Q: How does a small protein grip a surface that mixes oily and aromatic side chains with positively charged arginines? That is the problem at this site on the TnsA-like heteromeric transposase endonuclease subunit from Streptomyces.

The target sequence is: MAVPAGVDHAGPCIELSYVDAVHGRRRRPLRDCVTGRFEDVDPVRTFRWSRGERHFPGWYWSATTGQHVGFESWLERDRLLLMDFDPNVVGISSQPFWLHWHDGKRERRHAPDYFVRRADGSAVVVDVRADDRIEPKDAEAFEMTRLLCAQAGWRFERLGTPDAVVLANARWLSRYRHPRCLHDPAAARLREVFAAPEPLMVGADAAGDRLLTLPVLFHLLWTQDLTSEAMTVELLGPDTIVHLANGVGR

The starting 64-residue minibinder is: MDEELAEEVVKEYEEKLEKDPELTKFQREHLTFRLKGFLKAKGVNNSKSPKTYIAEFQEYIENF

Predicted complex (target, then binder):
Amino acid sequence: MAVPAGVDHAGPCIELSYVDAVHGRRRRPLRDCVTGRFEDVDPVRTFRWSRGERHFPGWYWSATTGQHVGFESWLERDRLLLMDFDPNVVGISSQPFWLHWHDGKRERRHAPDYFVRRADGSAVVVDVRADDRIEPKDAEAFEMTRLLCAQAGWRFERLGTPDAVVLANARWLSRYRHPRCLHDPAAARLREVFAAPEPLMVGADAAGDRLLTLPVLFHLLWTQDLTSEAMTVELLGPDTIVHLANGVGR
Amino acid sequence: MDEELAEEVVKEYEEKLEKDPELTKFQREHLTFRLKGFLKAKGVNNSKSPKTYIAEFQEYIENF
Repeated sequence: MAVPAGVDHAGPCIELSYVDAVHGRRRRPLRDCVTGRFEDVDPVRTFRWSRGERHFPGWYWSATTGQHVGFESWLERDRLLLMDFDPNVVGISSQPFWLHWHDGKRERRHAPDYFVRRADGSAVVVDVRADDRIEPKDAEAFEMTRLLCAQAGWRFERLGTPDAVVLANARWLSRYRHPRCLHDPAAARLREVFAAPEPLMVGADAAGDRLLTLPVLFHLLWTQDLTSEAMTVELLGPDTIVHLANGVGR
Repeated sequence: MDEELAEEVVKEYEEKLEKDPELTKFQREHLTFRLKGFLKAKGVNNSKSPKTYIAEFQEYIENF
């Protein structure tokens, strides 16, 4: 796919429009924004913004940020949940900014669905779109977005339908994502029990009364203090092998 | 404590869970086990309906 002329010449610079908590609405050259904390900004558009059709917007409480994050489709909610589950994601904002550029004929703009801050300090700009819903014009817009993000040192990802097993397990665990699910004595027992790999229910019973230990076990799987490689290929069950996460000295 | 009402609450909840296609047998059994614990701790009497107890339980266990 060819890069539009506005991207690679000295015409108007590429710009971001966003909402800064201190200064209100801002519009600045992209090059001046590369160190910005866009995981902390408010959305730049209403959740009813669409191509003329109503959406069913919603709010997802993120354990990562301790705040609600918006979504405008079930696919967005699913991807938001998976980003929240990823232990290497430390910040998430929805609709973080408008990217502005000139394509040689007119000014264009695009608001990505999410801005994601990773634990290593890197940033990922995310658009959510099902694989079977990408028309040629969409593919061009995604490629342009990728090129613009690269100028800021940001990675761009277009996320489609997730793996059904991964999603189902993460969705179940998300019921236990809130820190209120943590019970320190039960968690300590569970970490001792799962220092070696054990079946989920065997370990839960060994750690105490399962009325208490199962919700805490699910919370520790959500935070990934405990892990299971099987959850990428099988639905979580009583025989799922669970173990303490490698390199987690917490 | 009304054990017949407690059993009715559990039965109604199990029927509700069986209608949810996204729940596995393990997940339904876990949720039912939690309901039984909730009812035991709260104490069940005929001042409330099964539907009311189920609603209170769901509020008790729901995350944000």

A: It has to cover nonpolar surface while leaving charges access to water or a partner. All structures here are predicted, and the binding outcomes are computed from them, not measured. Each round is compared with the baseline, the best design so far.

Q: What would you anticipate from Phe64Asn in the binder?

A: Essentially no change in predicted binding, so Phe64 stays. This terminal ring rests against the target's Trp61 and His178, whereas asparagine only grazes its Arg180 and Cys181. The contacts don't explain why losing that packing costs so little.

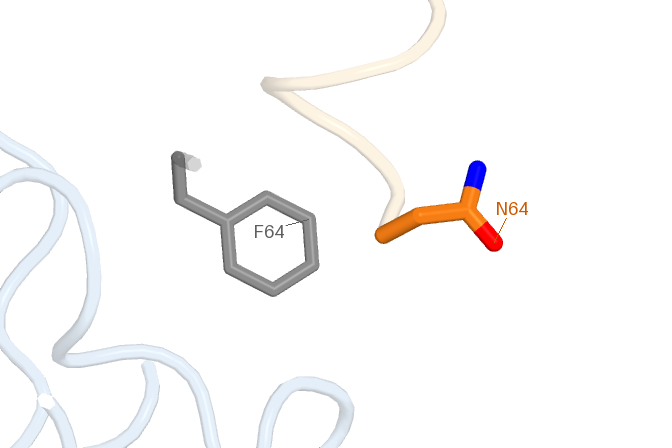
Phe64Asn, with the old binder overlaid on the new pose, the old side chain gray and the new orange; target residues, otherwise blue, are too distant to appear. Only one of the repeated predictions is pictured each time, with dashes for its possible hydrogen bonds; only those that persist from model to model count as bonds in the text.

Q: Were the binder to carry Phe33Leu, how would it fare?

A: Likely better, and this becomes the baseline. Both side chains reach from the binder's second helix to the target's Arg210 and Leu211. Since the partners are unchanged, the smaller, branched leucine may simply fit their hydrocarbon portions more comfortably.

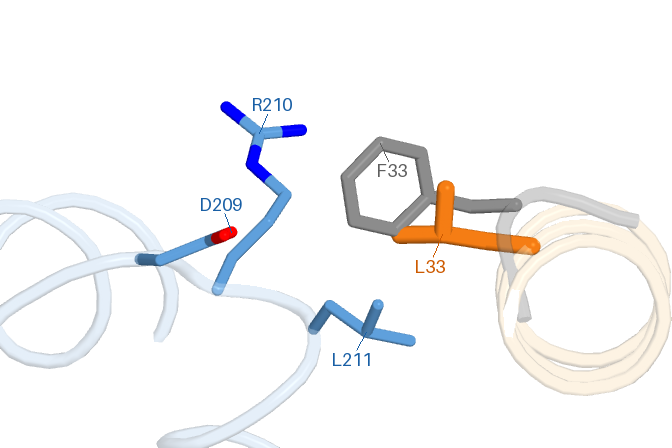
Phe33Leu beside target Asp209, Arg210 and Leu211.

Q: Does Glu22Asp/Gln27Val/Tyr60Phe disrupt association?

A: Yes, severely in the prediction, which finds no reliable bound arrangement. In the baseline, the binder's loop residue Glu22 forms a salt bridge with target Arg171, Gln27 lies against target Trp172, and Tyr60 brushes target Arg180. Shortening the first two side chains could remove useful reach, but no single substitution can be blamed, and none is kept.

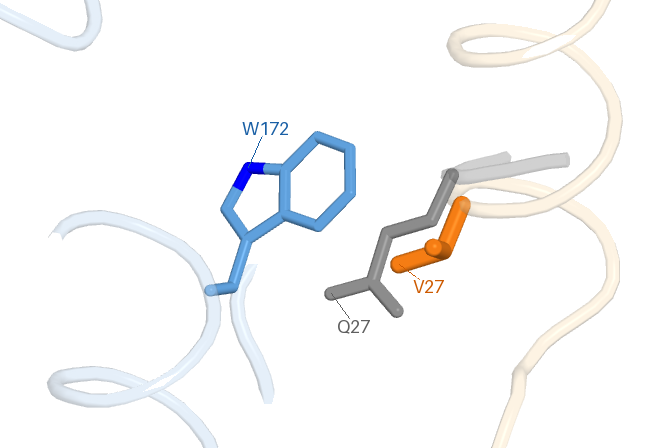
Gln27Val beside target Trp172.

Q: Does Phe26Tyr improve binding, or is it a liability?

A: It's a major predicted liability, leaving no dependable pose. Phe26, on the binder's second helix, nestles among the target's Met201, Phe218, Gly237 and Pro238. Tyrosine adds only a hydroxyl, which suggests that this nonpolar pocket lacks either room or a hydrogen-bonding partner for it.

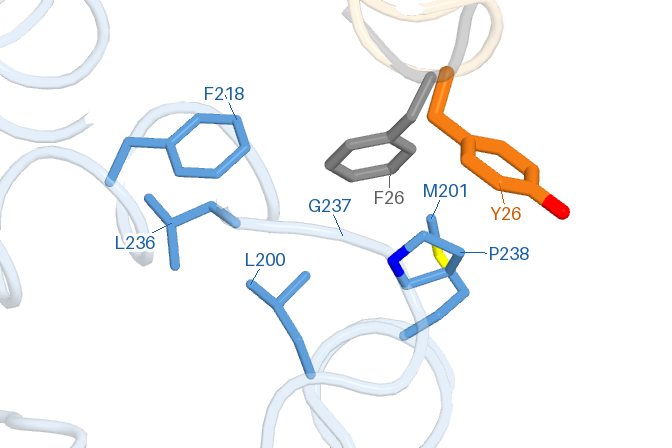
Phe26Tyr overlaid on the earlier pose, among target Met201, Phe218, Gly237 and Pro238.

Q: Is it correct to say that Leu31Glu outperforms the baseline?

A: No, it is predicted to underperform badly. The binder's Leu31, also on the second helix, covers part of target Trp172, and with glutamate no convincing complex emerges. Pulling a carboxylate out of water to lie against that ring is probably too costly.

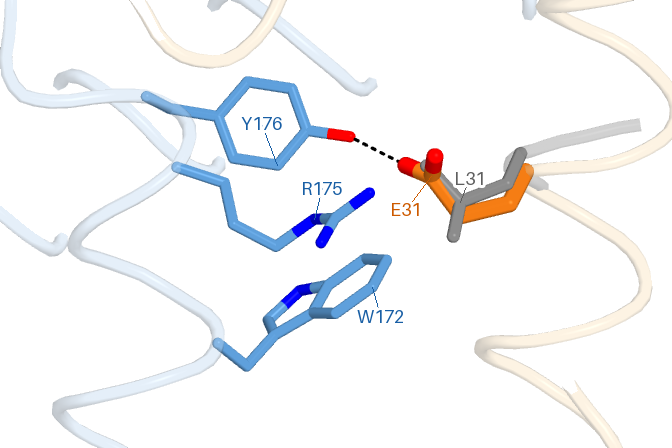
Leu31Glu near target Trp172, Arg175 and Tyr176.

Q: What would you expect from Glu3Ile/Thr32Val/Asn63Gly?

A: An improvement in predicted binding, and all three carry forward. Binder positions 3 and 32, in the first and second helices, have no lasting target contact before or after. Position 63, in the tail, keeps its backbone hydrogen bond to target Arg180. Glycine might let the tail settle more easily, but the contacts don't explain the gain or single out its source.

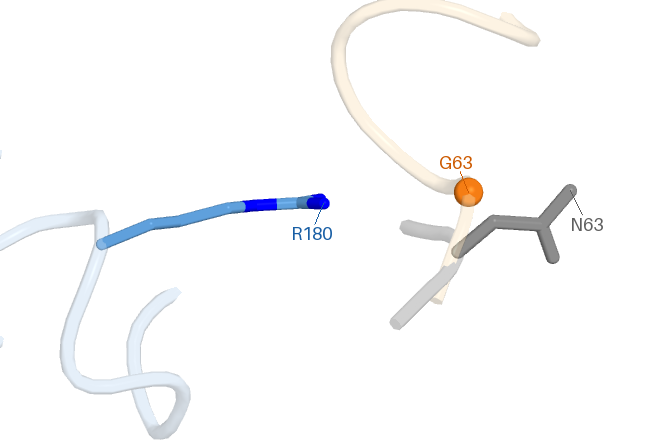
Asn63Gly beside target Arg180.

Q: How would the binder fare with the reversal Leu33Phe?

A: Likely worse, so Leu33 stays. Phenylalanine still meets the target's Arg210 and Leu211, but elsewhere the binder's Phe64 loses contact with target Arg180. Leucine is thus preferred here in two sequence backgrounds.

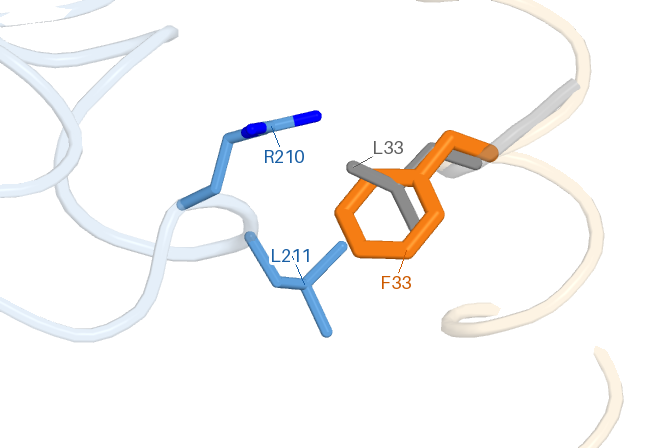
Leu33Phe beside target Arg210 and Leu211.

Q: Does Gln27Glu/Leu33Ala/Gly63Asn disrupt association?

A: Yes, predicted association suffers greatly, with no trustworthy pose. The set puts a charge where Gln27 meets target Trp172, trims the side chain facing target Arg210 and Leu211, and restores asparagine where the backbone bonds to target Arg180. The charge and lost packing are plausible causes, though their effects can't be separated.

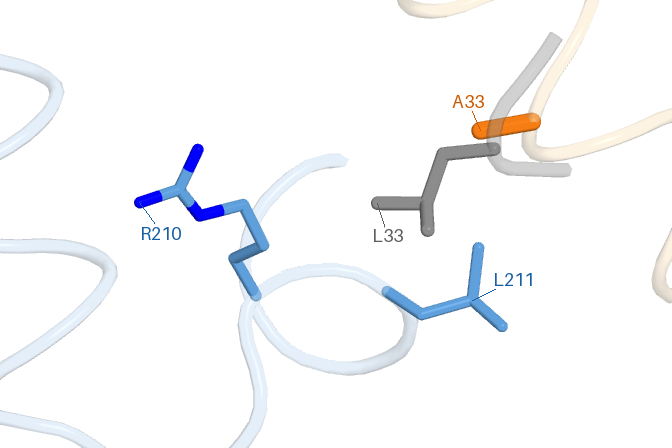
Leu33Ala beside target Arg210 and Leu211.

Q: Is His30Tyr a help or a liability?

A: A large liability for modelled binding. From the binder's second helix, His30 touches the target's Trp172, Leu214, Pro215 and Phe218 and hydrogen-bonds to its Tyr176. Tyrosine keeps a bond to Tyr176 and also leans on it, but loses Pro215. Much of the contact survives, so the inference is that the longer side chain fits this recess poorly.

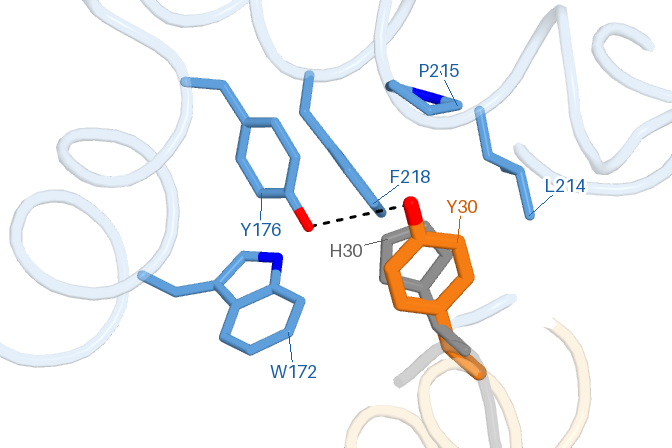
His30Tyr among target Trp172, Tyr176, Leu214, Pro215 and Phe218.

Q: Is it fair to say that Gln27Arg/Tyr60Phe/Phe64His outperforms the baseline?

A: No, it is predicted to fall far short, and its placement is uncertain. Arginine brings charge to the position facing target Trp172, while Tyr60Phe removes a hydroxyl from a residue skimming target Arg180. Histidine offers a smaller, more polar ring where Phe64 meets the target's Trp61, Arg177, His178 and Arg180. Any of these could contribute.

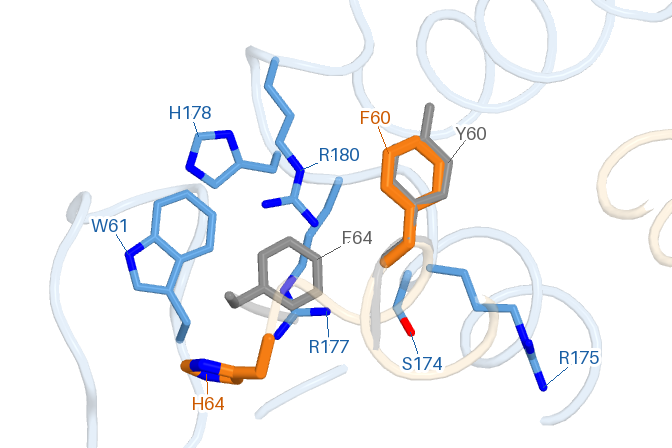
Phe64His and Tyr60Phe overlaid on the earlier pose, near target Trp61, Arg177, His178 and Arg180.

Q: What outcome would you anticipate for Phe26His/Leu33Lys/Tyr60Lys?

A: A steep decline in predicted binding, without a credible docked position. Histidine makes the residue beside target Met201 and Phe218 more polar, and the lysines add positive charge near target Arg210 and Arg180. Poorer burial and charge repulsion are both reasonable guesses, but neither is isolated.

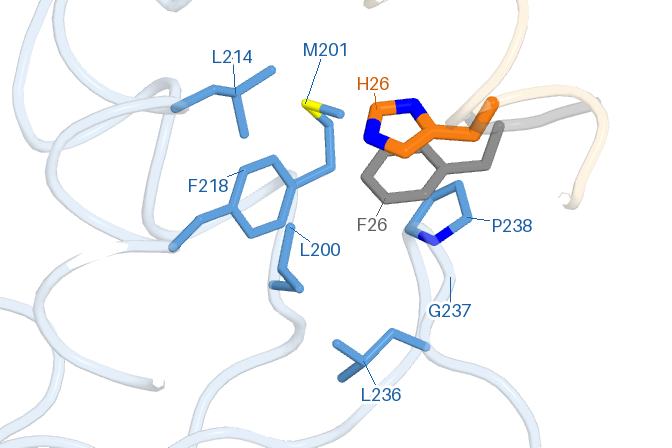
Phe26His among target Met201, Phe218, Gly237 and Pro238.

Q: Were the binder to carry Phe64Leu, how would it compare?

A: Likely worse than the baseline. Leucine retains the target's Trp61 and His178 but gives up its Arg177 and Arg180. A broad ring may span this patch better, although asparagine's neutral result in an earlier background argues against a strict need for one.

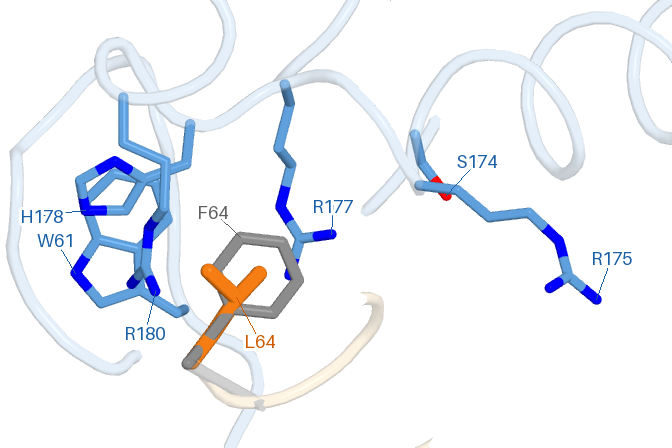
Phe64Leu near target Trp61, Arg177, His178 and Arg180.

Q: Does Gln27Phe interfere with association?

A: Yes, the predicted loss is large. Phenylalanine keeps glutamine's contact with target Trp172 and adds target Leu236, while the binder's Phe26 gains target Leu200. These extra contacts don't explain the decline, though the bulky ring might shift how the second helix sits.

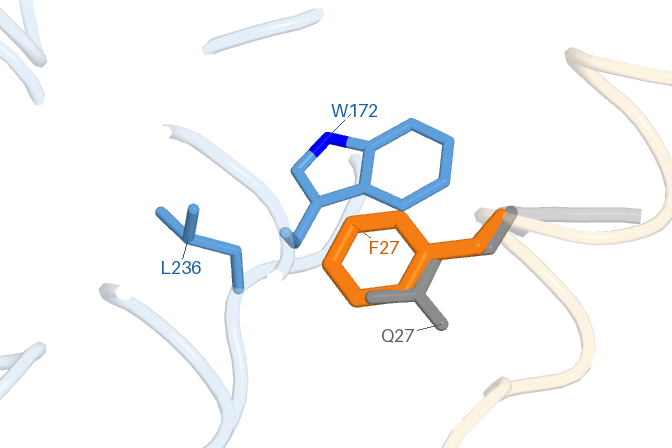
Gln27Phe beside target Trp172 and Leu236.

Q: Does Ile61Ala improve binding or hinder it?

A: It improves predicted binding and joins the baseline. Either residue, on the binder's third helix, makes only glancing contact with the target's Arg175 and Arg180, so the contacts offer no explanation. Alanine is small and favors helices, which may help this end of the binder settle.

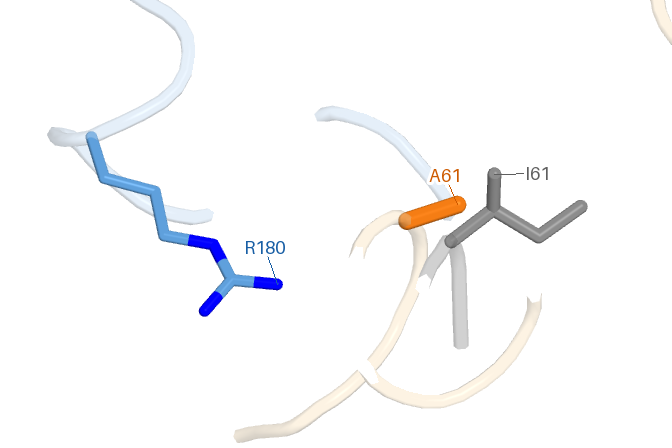
Ile61Ala near target Arg180.

Q: Would it be correct to say that Glu62Arg beats this baseline?

A: No, it is expected to bind less well. The third helix's Glu62 forms a salt bridge with target Arg175, whereas arginine finds no stable partner. The binder also loses Arg34's contact with target Pro215 and Gly63's backbone bond to target Arg180. Replacing attraction with repulsion plausibly unsettles more than one position.

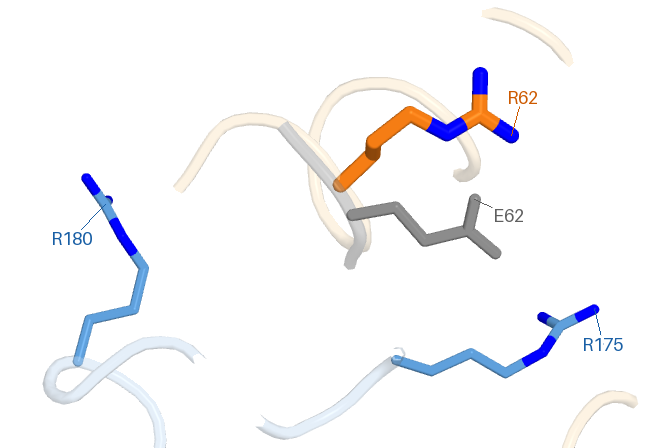
Glu62Arg near target Arg175 and Arg180.

Q: What would you anticipate from Arg34Trp?

A: A large decline in computed binding, so Arg34 stays. This second-helix residue lies against target Pro215, and tryptophan keeps that contact while adding target Tyr176. The contacts alone don't account for the loss, but a rigid double ring may fit less readily than a flexible, charged chain.

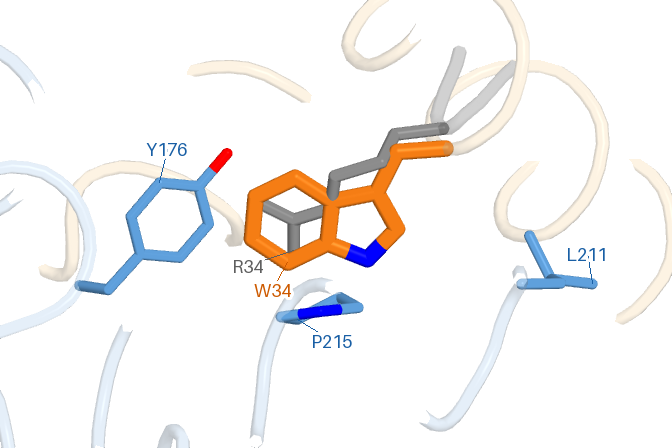
Arg34Trp near target Tyr176, Leu211 and Pro215.

Q: Which design comes out best overall?

A: The one carrying Glu3Ile/Thr32Val/Phe33Leu/Ile61Ala/Asn63Gly. It is predicted to bind far better than the start, with a confidently modelled interface.

Its sequence is: MDIELAEEVVKEYEEKLEKDPELTKFQREHLVLRLKGFLKAKGVNNSKSPKTYIAEFQEYAEGF

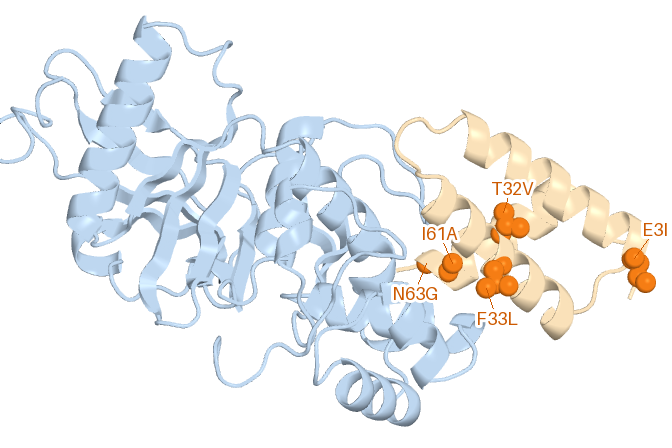
The final complex, with the target pale blue, the binder pale orange and side chains that differ from the start as orange spheres.

Q: What does this target want from a binder?

A: The predictions favor a closely fitted second helix. It places Phe26 in the pocket by target Met201 and Phe218, and a compact His30 within hydrogen-bonding reach of target Tyr176. Uncharged Gln27 and nonpolar Leu31 join the loop's Leu23 around target Trp172. Leucine suits binder position 33 better than phenylalanine, and arginine suits position 34 better than tryptophan.

Around that core, they favor acidic Glu22 and Glu62 opposite target Arg171 and Arg175, backbone hydrogen bonds from Tyr60 and Gly63 to target Arg180, a small residue at binder position 61, and phenylalanine over leucine at 64. They disfavor larger aromatics at binder positions 26, 27, 30 and 34, even when contacts are gained, along with negative charge against target Trp172 and positive charge facing target Arg175.